The target is the bifunctional adenosylcobalamin biosynthesis protein from Alphaproteobacteria.

Target sequence: MAPLEGVTLVLGGARSGKSAFAEKLVAESGLTPVYVATAQIFDEEMRDRIAHHRARRGPDWLLVEEHDDLEGVLARQASRGRAVLVDCLTLWVTNLMLAEADIEARSFALLDALAALESPVVLVSNEVGLGIVPDNRMARDFRDHAGRLNQEVAAHADHVVFMAAGLPMKLKG

Starting minibinder sequence: MKFKPYISVIFDEESGLWIFSVFSNLKGEKHKELKDFFFFVYTQYYADHGLDDIDKVINIDDYKKLRR

Predicted structure:
């Protein structure tokens, strides 16, 4: 098996198996797994349910919750001996939209941070061009921003995998 | 400090449904757009993270319609 190296982008729709596949890549790397959660979990019951799910899959995982400063978290957490899973870029874009951030500028900063790392990073993101989204302005802006970010990250990444029905399809690398 | 939108997901034992609510200081159509958007994004996230019965998550507006 080839060791996990560089930047890997894992794409897919809901229930495509993308999170499970990304977790498997990091778990099987032989490195200390770091999970970066971008979702804002507002409800304690739902937080507990998600935490139980992760505990059953990887008891040695280090958890970092970061909804905004991905480039900073990567710089601090992606040290030698670790493999970092970012779950997910989709919710990160949502967080930036709600903060009215300059998403293009933040995307460039993320790409710069990824280029500077010497540890493996796996990024999970939703494929948004094939899915059904609500017909409103906010959802369309989200689709445009998330789609652009996916393209930019894919161009930078060493490996790109698209998950279809639980099966990985290599698009790059 | 402005009011930051947040989400509540509560299990209603009577209906057996998870009730999804969004709270914001937005009004009218903008609030509805935020609710629909958050519902779309977070149900996809929950589907990927072990919520076995995602179809049992309903937004509070739809829940109110069922109780009419």
């Amino acid at each position: 098996m080839a060791p996990l190296e560089g930047v890997t982008l894992v794409l897919g729709g809901a229930r495509s198996g993308k999170s499970a596949f990304a977790e498997k890549l990091v778990a099987e790397s032989g490195l200390t797994p770091v999970y970066v959660a971008t979702a804002q979990i507002f409800d304690e019951e739902m937080r507990d349910r998600i935490a139980h799910h992760r505990a059953r899959r990887g008891p040695d995982w280090l958890l970092v919750e970061e909804h905004d400063d991905l480039e900073g978290v990567l710089a601090r957490q992606a040290s030698r001996g670790r493999a970092v899973l970012v779950d997910c870029l989709t919710l990160w874009v949502t967080n930036l939209m709600l903060a009215e951030a300059d998403i293009e500028a933040r995307s460039f900063a993320l790409l710069d941070a990824l280029a500077a790392l010497e540890s493996p990073v796996v990024l999970v993101s939703n494929e948004v061009g094939l899915g059904i989204v609500p017909d409103n302005r906010m959802a369309r802006d989200f689709r445009d921003h998330a789609g652009r970010l996916n393209q930019e990250v894919a161009a930078h990444a060493d490996h790109v995998v698209f998950m279809a029905a639980g099966l990985p399809m290599k698009l790059k690398g | 400090m402005k009011f930051k939108p947040y989400i509540s997901v509560i299990f209603d034992e009577e209906s057996g449904l998870w009730i999804f609510s969004v709270f914001s200081n937005l009004k009218g159509e903008k609030h509805k757009e935020l609710k629909d958007f958050f519902f779309f994004v977070y149900t996809q996230y929950y589907a990927d993270h072990g919520l076995d019965d995602i179809d049992k998550v309903i937004n509070i507006d739809d829940y109110k319609k069922l109780r009419r």

All complexes here are computed models, and the binding outcomes drawn from them are predictions rather than measurements.

The likely effect of the first step, p.Asp36Glu with p.Asp52Val in the binder, is that predicted binding gets much stronger. On the binder's helix, Asp36 only grazes the target's loop residues Pro134 and Asn136. Glutamate keeps the charge but reaches one carbon farther, resting against Pro134 and hydrogen bonding to Asn136. In a binder loop, Val52 brushes target Met46, where aspartate had no lasting contact, and neighboring Leu51 picks up target Ile50. Either mutation could be responsible, and both enter the baseline.

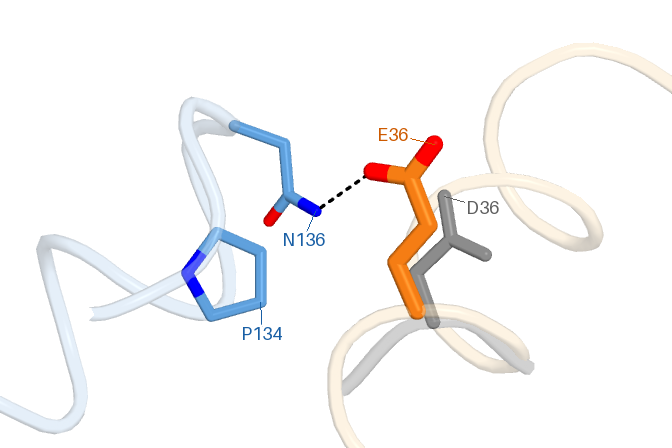
The p.Asp36Glu mutation beside target Pro134 and Asn136, with the old side chain gray, the new one orange and target residues blue. Throughout, dashed lines are the polar contacts of just the one model drawn; the discussion ignores those that don't recur across predictions.

The binder is changed by p.Ile7Glu, p.Glu33Tyr and p.Tyr46Glu. What follows for predicted binding is severe impairment. In the baseline, strand residue Ile7 lies against target Phe42, while helix residues Glu33 and Tyr46 meet target Asn136 and Met46. The variant cannot be placed reliably, so its contacts are unknown. Putting two negative charges against nonpolar partners is a plausible cause, though Tyr33 may contribute.

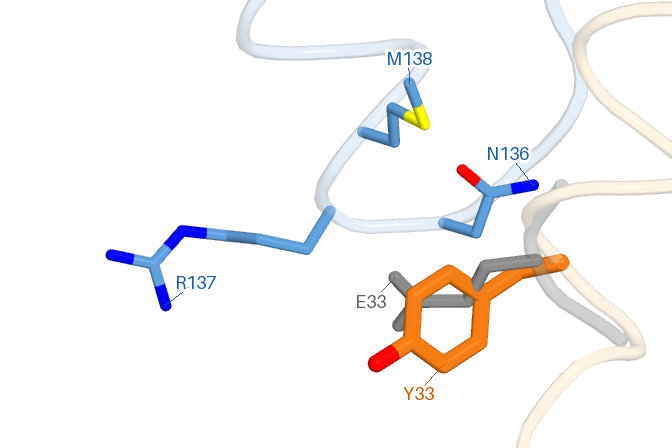
The p.Glu33Tyr mutation with target Asn136, Arg137 and Met138.

Checked in silico, the combination of p.Tyr42Phe, p.Tyr46Val and p.Leu51Ala looks like a major downgrade. The binder's Tyr42 normally hydrogen bonds to the backbone of target Gln40, its Tyr46 touches target Met46, and its Leu51 covers target Met46, Arg49 and Ile50. The mutations remove a hydroxyl and shrink two side chains. No trustworthy binding arrangement emerges, and the three effects cannot be separated.

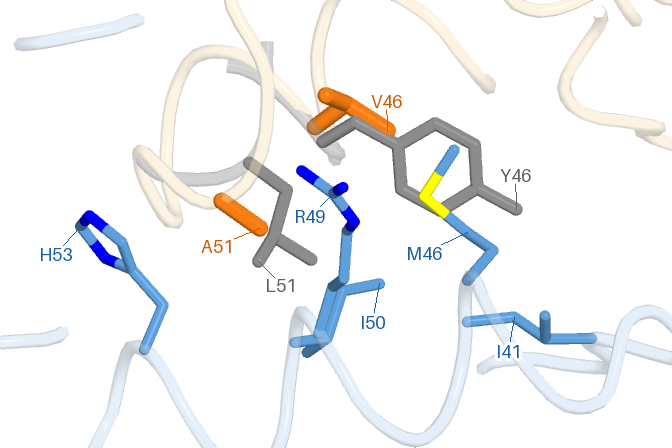
The p.Leu51Ala and p.Tyr46Val mutations with target Ile41, Met46, Arg49, Ile50 and His53.

With p.Tyr46Phe alone, binding is expected to get weaker. The binder's tyrosine sits against target Met46, whereas phenylalanine merely skims target Ile41. Only the hydroxyl is removed, which suggests that it helps position the ring, although it has no hydrogen bond to the target in the baseline. Tyr46 stays.

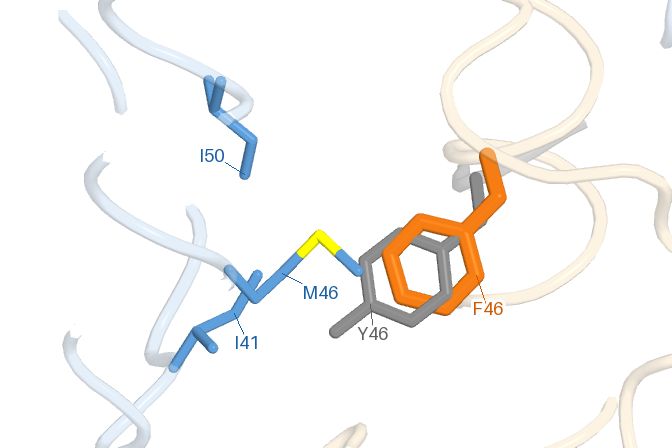
The p.Tyr46Phe mutation with target Ile41, Met46 and Ile50.

This step changes the binder's helix by p.Asp48Tyr, and the predicted consequence is impaired binding. Asp48 forms a salt bridge with target Lys18 and a hydrogen bond with target Ser19. Tyrosine touches both residues but makes neither bond. A small, negatively charged group appears to suit this polar site better than a neutral ring, and the baseline keeps its aspartate.

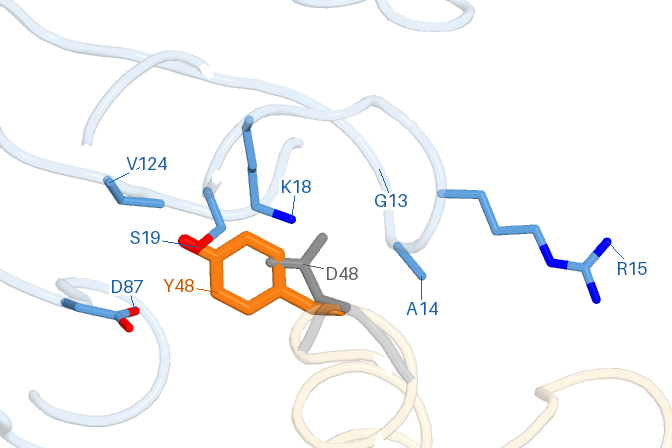
The p.Asp48Tyr mutation among target residues including Arg15, Lys18, Ser19 and Asp87.

Modeled on the same baseline, p.Phe3Ile looks like an upgrade. In the loop near the binder's N terminus, Phe3 leans on target Leu98. Isoleucine preserves that nonpolar contact, and the backbones of the two residues now share a hydrogen bond. The smaller side chain may let the main chain settle closer, showing how a mutation can favor a bond that its side chain does not make. Ile3 is carried forward.

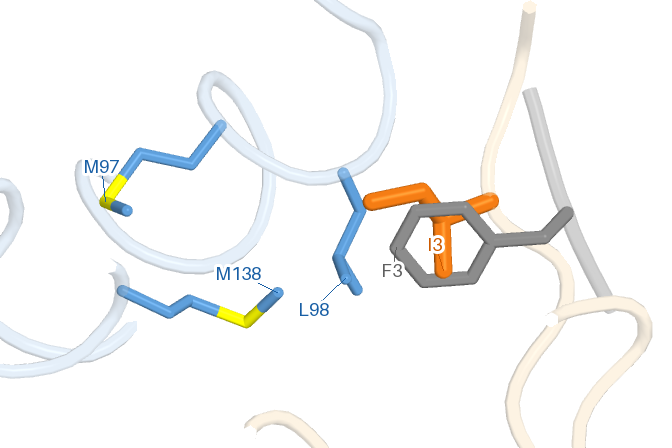
The p.Phe3Ile mutation with target Met97, Leu98 and Met138.

The predicted effect of p.Lys2Met with p.Val9Lys is that binding gets weaker. Binder position 2 loses its faint contact with target Leu98 and Ala99. On the binder's first strand, position 9 trades packing against target Met46 for a salt bridge with target Glu45. An ion pair must compete with water and may not repay the lost packing, although this step does not isolate either mutation. Neither is kept.

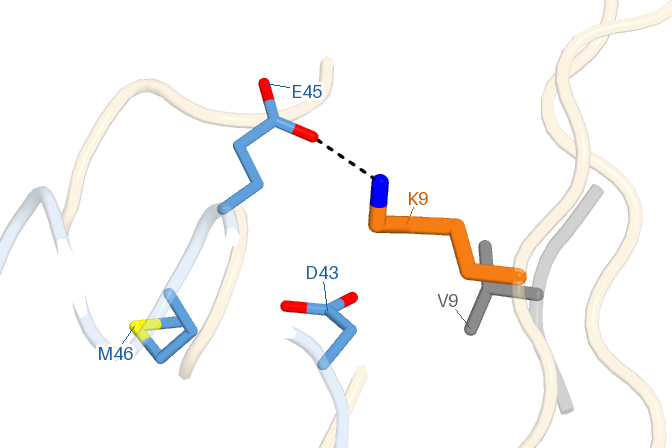
The p.Val9Lys mutation with target Asp43, Glu45 and Met46.

The binder is changed by p.Leu51Met, and what follows in the model is impaired binding. Both side chains reach Met46, Arg49, Ile50 and His53 on a target helix, so the local contacts do not explain the difference. Elsewhere, binder Tyr6 loses touch with target Phe42. Flexible methionine may cost more to hold in place than branched leucine, which remains in the baseline.

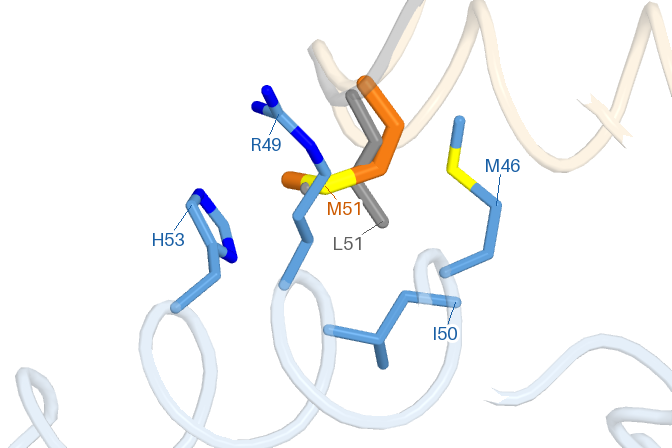
The p.Leu51Met mutation with target Met46, Arg49, Ile50 and His53.

Checked in silico, p.Glu36Met with p.Phe37Tyr looks like a downgrade. The binder's Met36 still lies against target Pro134 but gives up the hydrogen bond to target Asn136. Its Tyr37 retains phenylalanine's contacts with target Thr94, Met138, Ala139 and Phe142 and adds a hydrogen bond to Thr94. The lost bond may outweigh the new one, or a hydroxyl may be costly in this largely nonpolar patch. The pair is set aside.

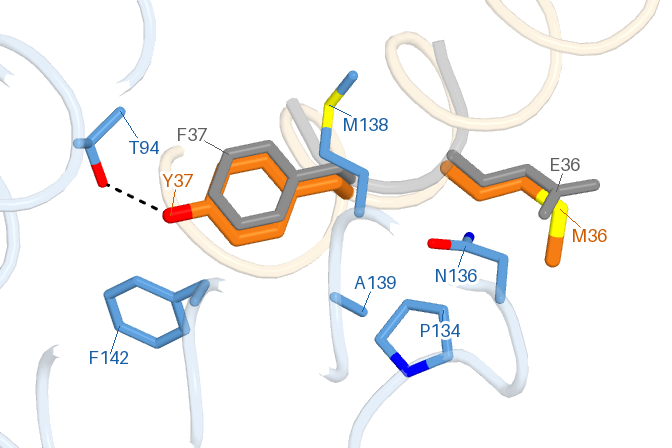
The p.Phe37Tyr and p.Glu36Met mutations with target Thr94, Pro134, Asn136, Met138, Ala139 and Phe142.

Together, p.Pro5Val, p.Tyr42Met and p.Tyr45Ala are predicted to make binding much weaker. Binder position 5 keeps target Leu98 but loses target Phe42. On the binder's helix, Met42 has no stable partner, whereas tyrosine bonded to the target's Gln40 backbone and touched its Phe42 and Leu91. Binder Ala45 retains Leu91 but falls short of target Ala39 and Ile50. Removing two aromatic rings probably hollows out the interface, though the proline mutation may share the blame. The baseline stands.

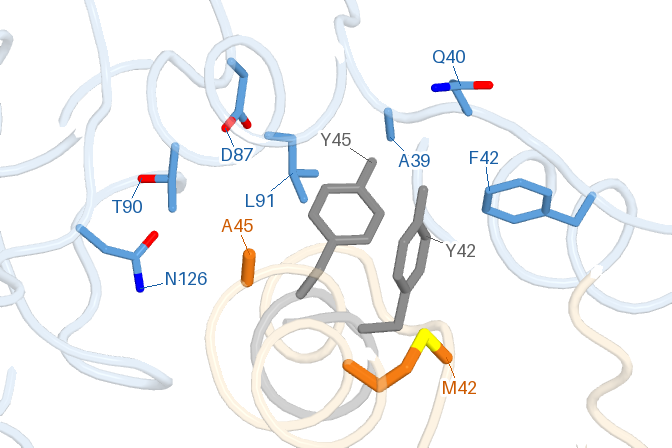
The p.Tyr45Ala and p.Tyr42Met mutations among target residues including Ala39, Gln40, Phe42 and Leu91.

The binder's helix is changed by p.Phe37Leu, p.Phe38Leu and p.Phe40Ala. What follows for predicted binding is enhancement. Leu37 keeps target Met138, Ala139 and Phe142 but releases Thr94. Leu38 leaves target Phe42 and Leu98 and only brushes Thr94, while Ala40 retains a trace of the old packing on the target loop from Ile132 to Pro134. Meanwhile, binder Glu33 gains packing and a hydrogen bond to the backbone at target Met138, and binder Val41 reaches target Phe142. Less bulk may let the helix seat better as a whole. All three mutations join the baseline, with none credited individually.

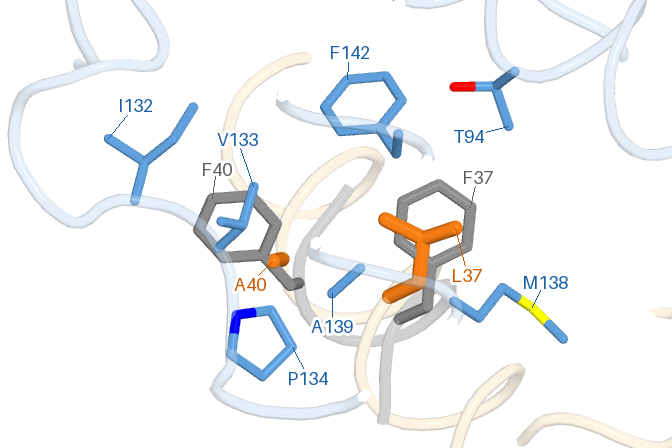
The p.Phe37Leu and p.Phe40Ala mutations among target residues including Thr94, Ile132, Pro134, Met138 and Phe142.

In the model, p.Val41Leu with p.Tyr45Ile looks like a large downgrade. The binder's Val41 fits against target Leu91 and Phe142, and its Tyr45 against target Ala39 and Leu91. Neither replacement holds a steady contact, and binder Tyr42 loses its hydrogen bond to target Gln40. Both new residues are hydrophobic, so shape seems to matter here as well as nonpolar character. Neither is adopted.

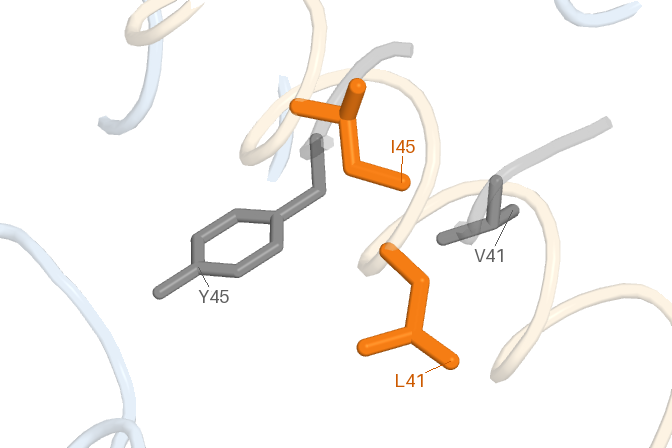
The p.Tyr45Ile and p.Val41Leu mutations, with the old binder laid onto the new pose and no target residue near enough to draw.

The expected effect of p.Val41Thr is that binding gets weaker. Threonine has nearly the shape of valine, with a hydroxyl replacing a methyl group. It keeps target Phe142 but loses target Leu91, suggesting that a polar group is poorly accommodated between these hydrophobic side chains. The binder retains Val41.

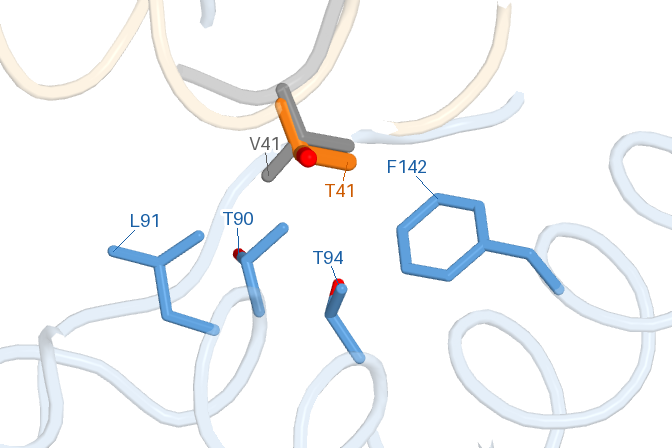
The p.Val41Thr mutation with target Thr90, Leu91, Thr94 and Phe142.

The binder's first strand is changed by p.Ile10Val, with essentially no net effect on predicted binding. Both side chains make only glancing contact with target Glu45, so trimming a carbon presumably removes little that the interface uses. The baseline stays as it is.

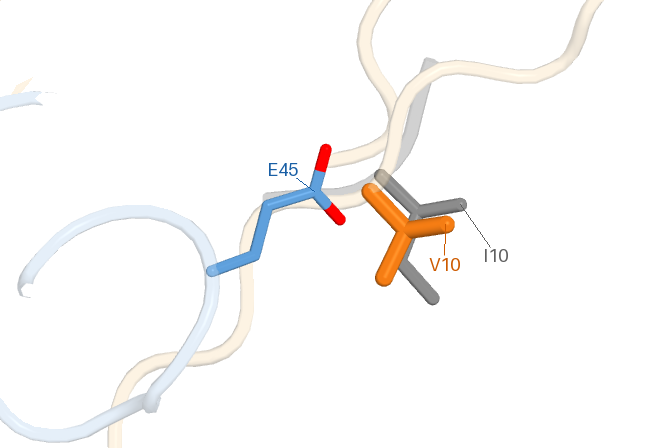
The p.Ile10Val mutation with target Glu45.

Checked in silico, the set of p.Trp18Tyr, p.Glu33Gln and p.Leu51Phe looks like a downgrade. On the binder's second strand, Tyr18 scarcely reaches target Arg49, where tryptophan lay against it. Binder Gln33 preserves glutamate's contacts. Binder Phe51 makes a backbone hydrogen bond to target Arg49 and touches Ile50 and His53, but leaves Met46. The whole binder shifts, detaching its Ile3 from target Leu98. Altered bulk along the target helix may drive that movement, and the set is dropped.

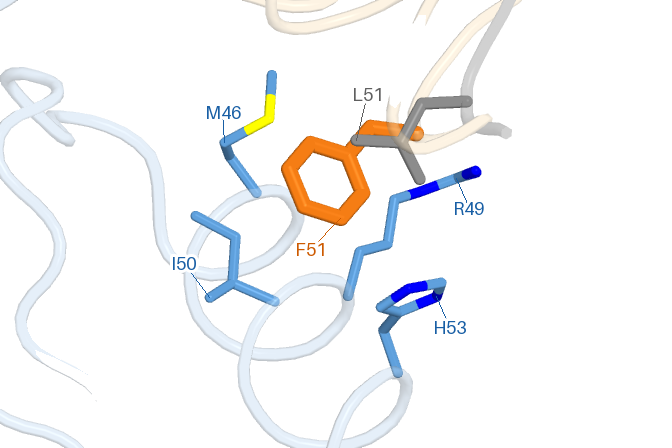
The p.Leu51Phe mutation with target Met46, Arg49, Ile50 and His53.

With p.Leu51Gln, binding is expected to get much weaker. Glutamine abandons target Met46, Arg49 and Ile50 and rests on His53 instead. The binder again moves, separating its Ile3 from target Leu98 and its Pro5 from target Phe42. A polar amide probably suits this patch poorly, and since methionine also falls short, leucine's shape seems to count too. Leu51 stays.

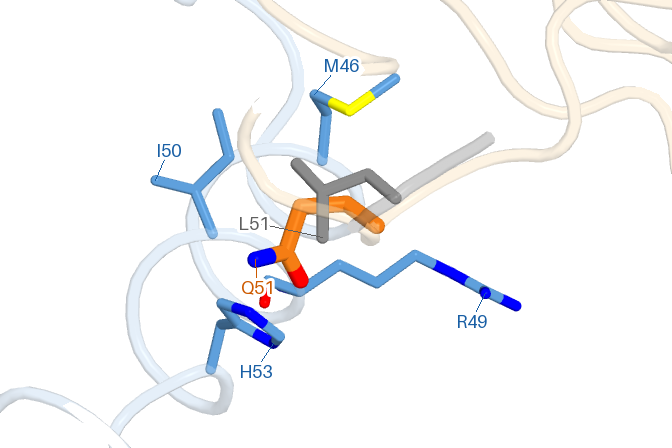
The p.Leu51Gln mutation with target Met46, Arg49, Ile50 and His53.

The best design overall carries p.Phe3Ile, p.Asp36Glu, p.Phe37Leu, p.Phe38Leu, p.Phe40Ala and p.Asp52Val. It is predicted to bind far better than the start, and its interface is modeled with confidence.

Final sequence: MKIKPYISVIFDEESGLWIFSVFSNLKGEKHKELKELLFAVYTQYYADHGLVDIDKVINIDDYKKLRR

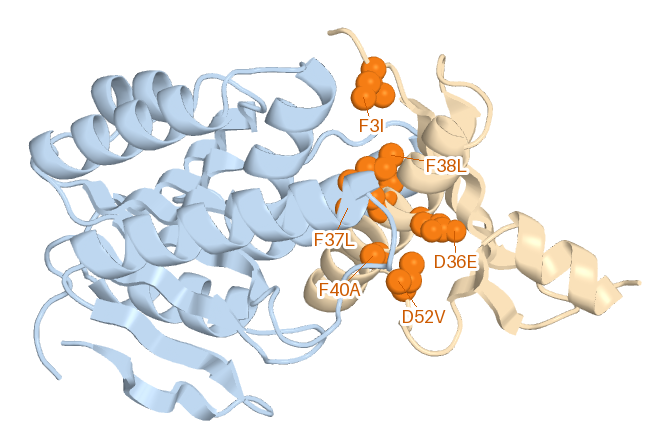
The whole final complex, with the target pale blue, the binder pale orange and side chains that differ from the start as orange spheres.

Against this target, the predictions favor a binder helix with a closely fitted center. That means small, nonpolar Val41 against target Leu91 and Phe142, with tyrosines at binder positions 42, 45 and 46 to engage the target's Gln40 backbone, Ala39, Leu91 and Met46. At binder positions 37, 38 and 40, two leucines and an alanine are preferred as a group over three phenylalanines.

Around that center, the favored polar contacts join binder Asp48 to target Lys18 and the Arg15 backbone, binder Glu36 to target Asn136, and binder Glu33 to the target's Met138 backbone. Binder Gln44 and His49 bond to target Asn126 and Asp87, though neither is varied here. The flanks favor nonpolar side chains: the binder's Ile3 on target Leu98, its Pro5 and Ile7 on target Phe42, and its Val9, Trp18 and especially Leu51 along the target helix bearing Met46, Arg49 and Ile50.

The predictions argue against putting charged or polar groups on those nonpolar patches, stripping the central tyrosines, giving up the salt bridge at binder Asp48, or replacing binder Leu51, even with another hydrophobic residue of similar size.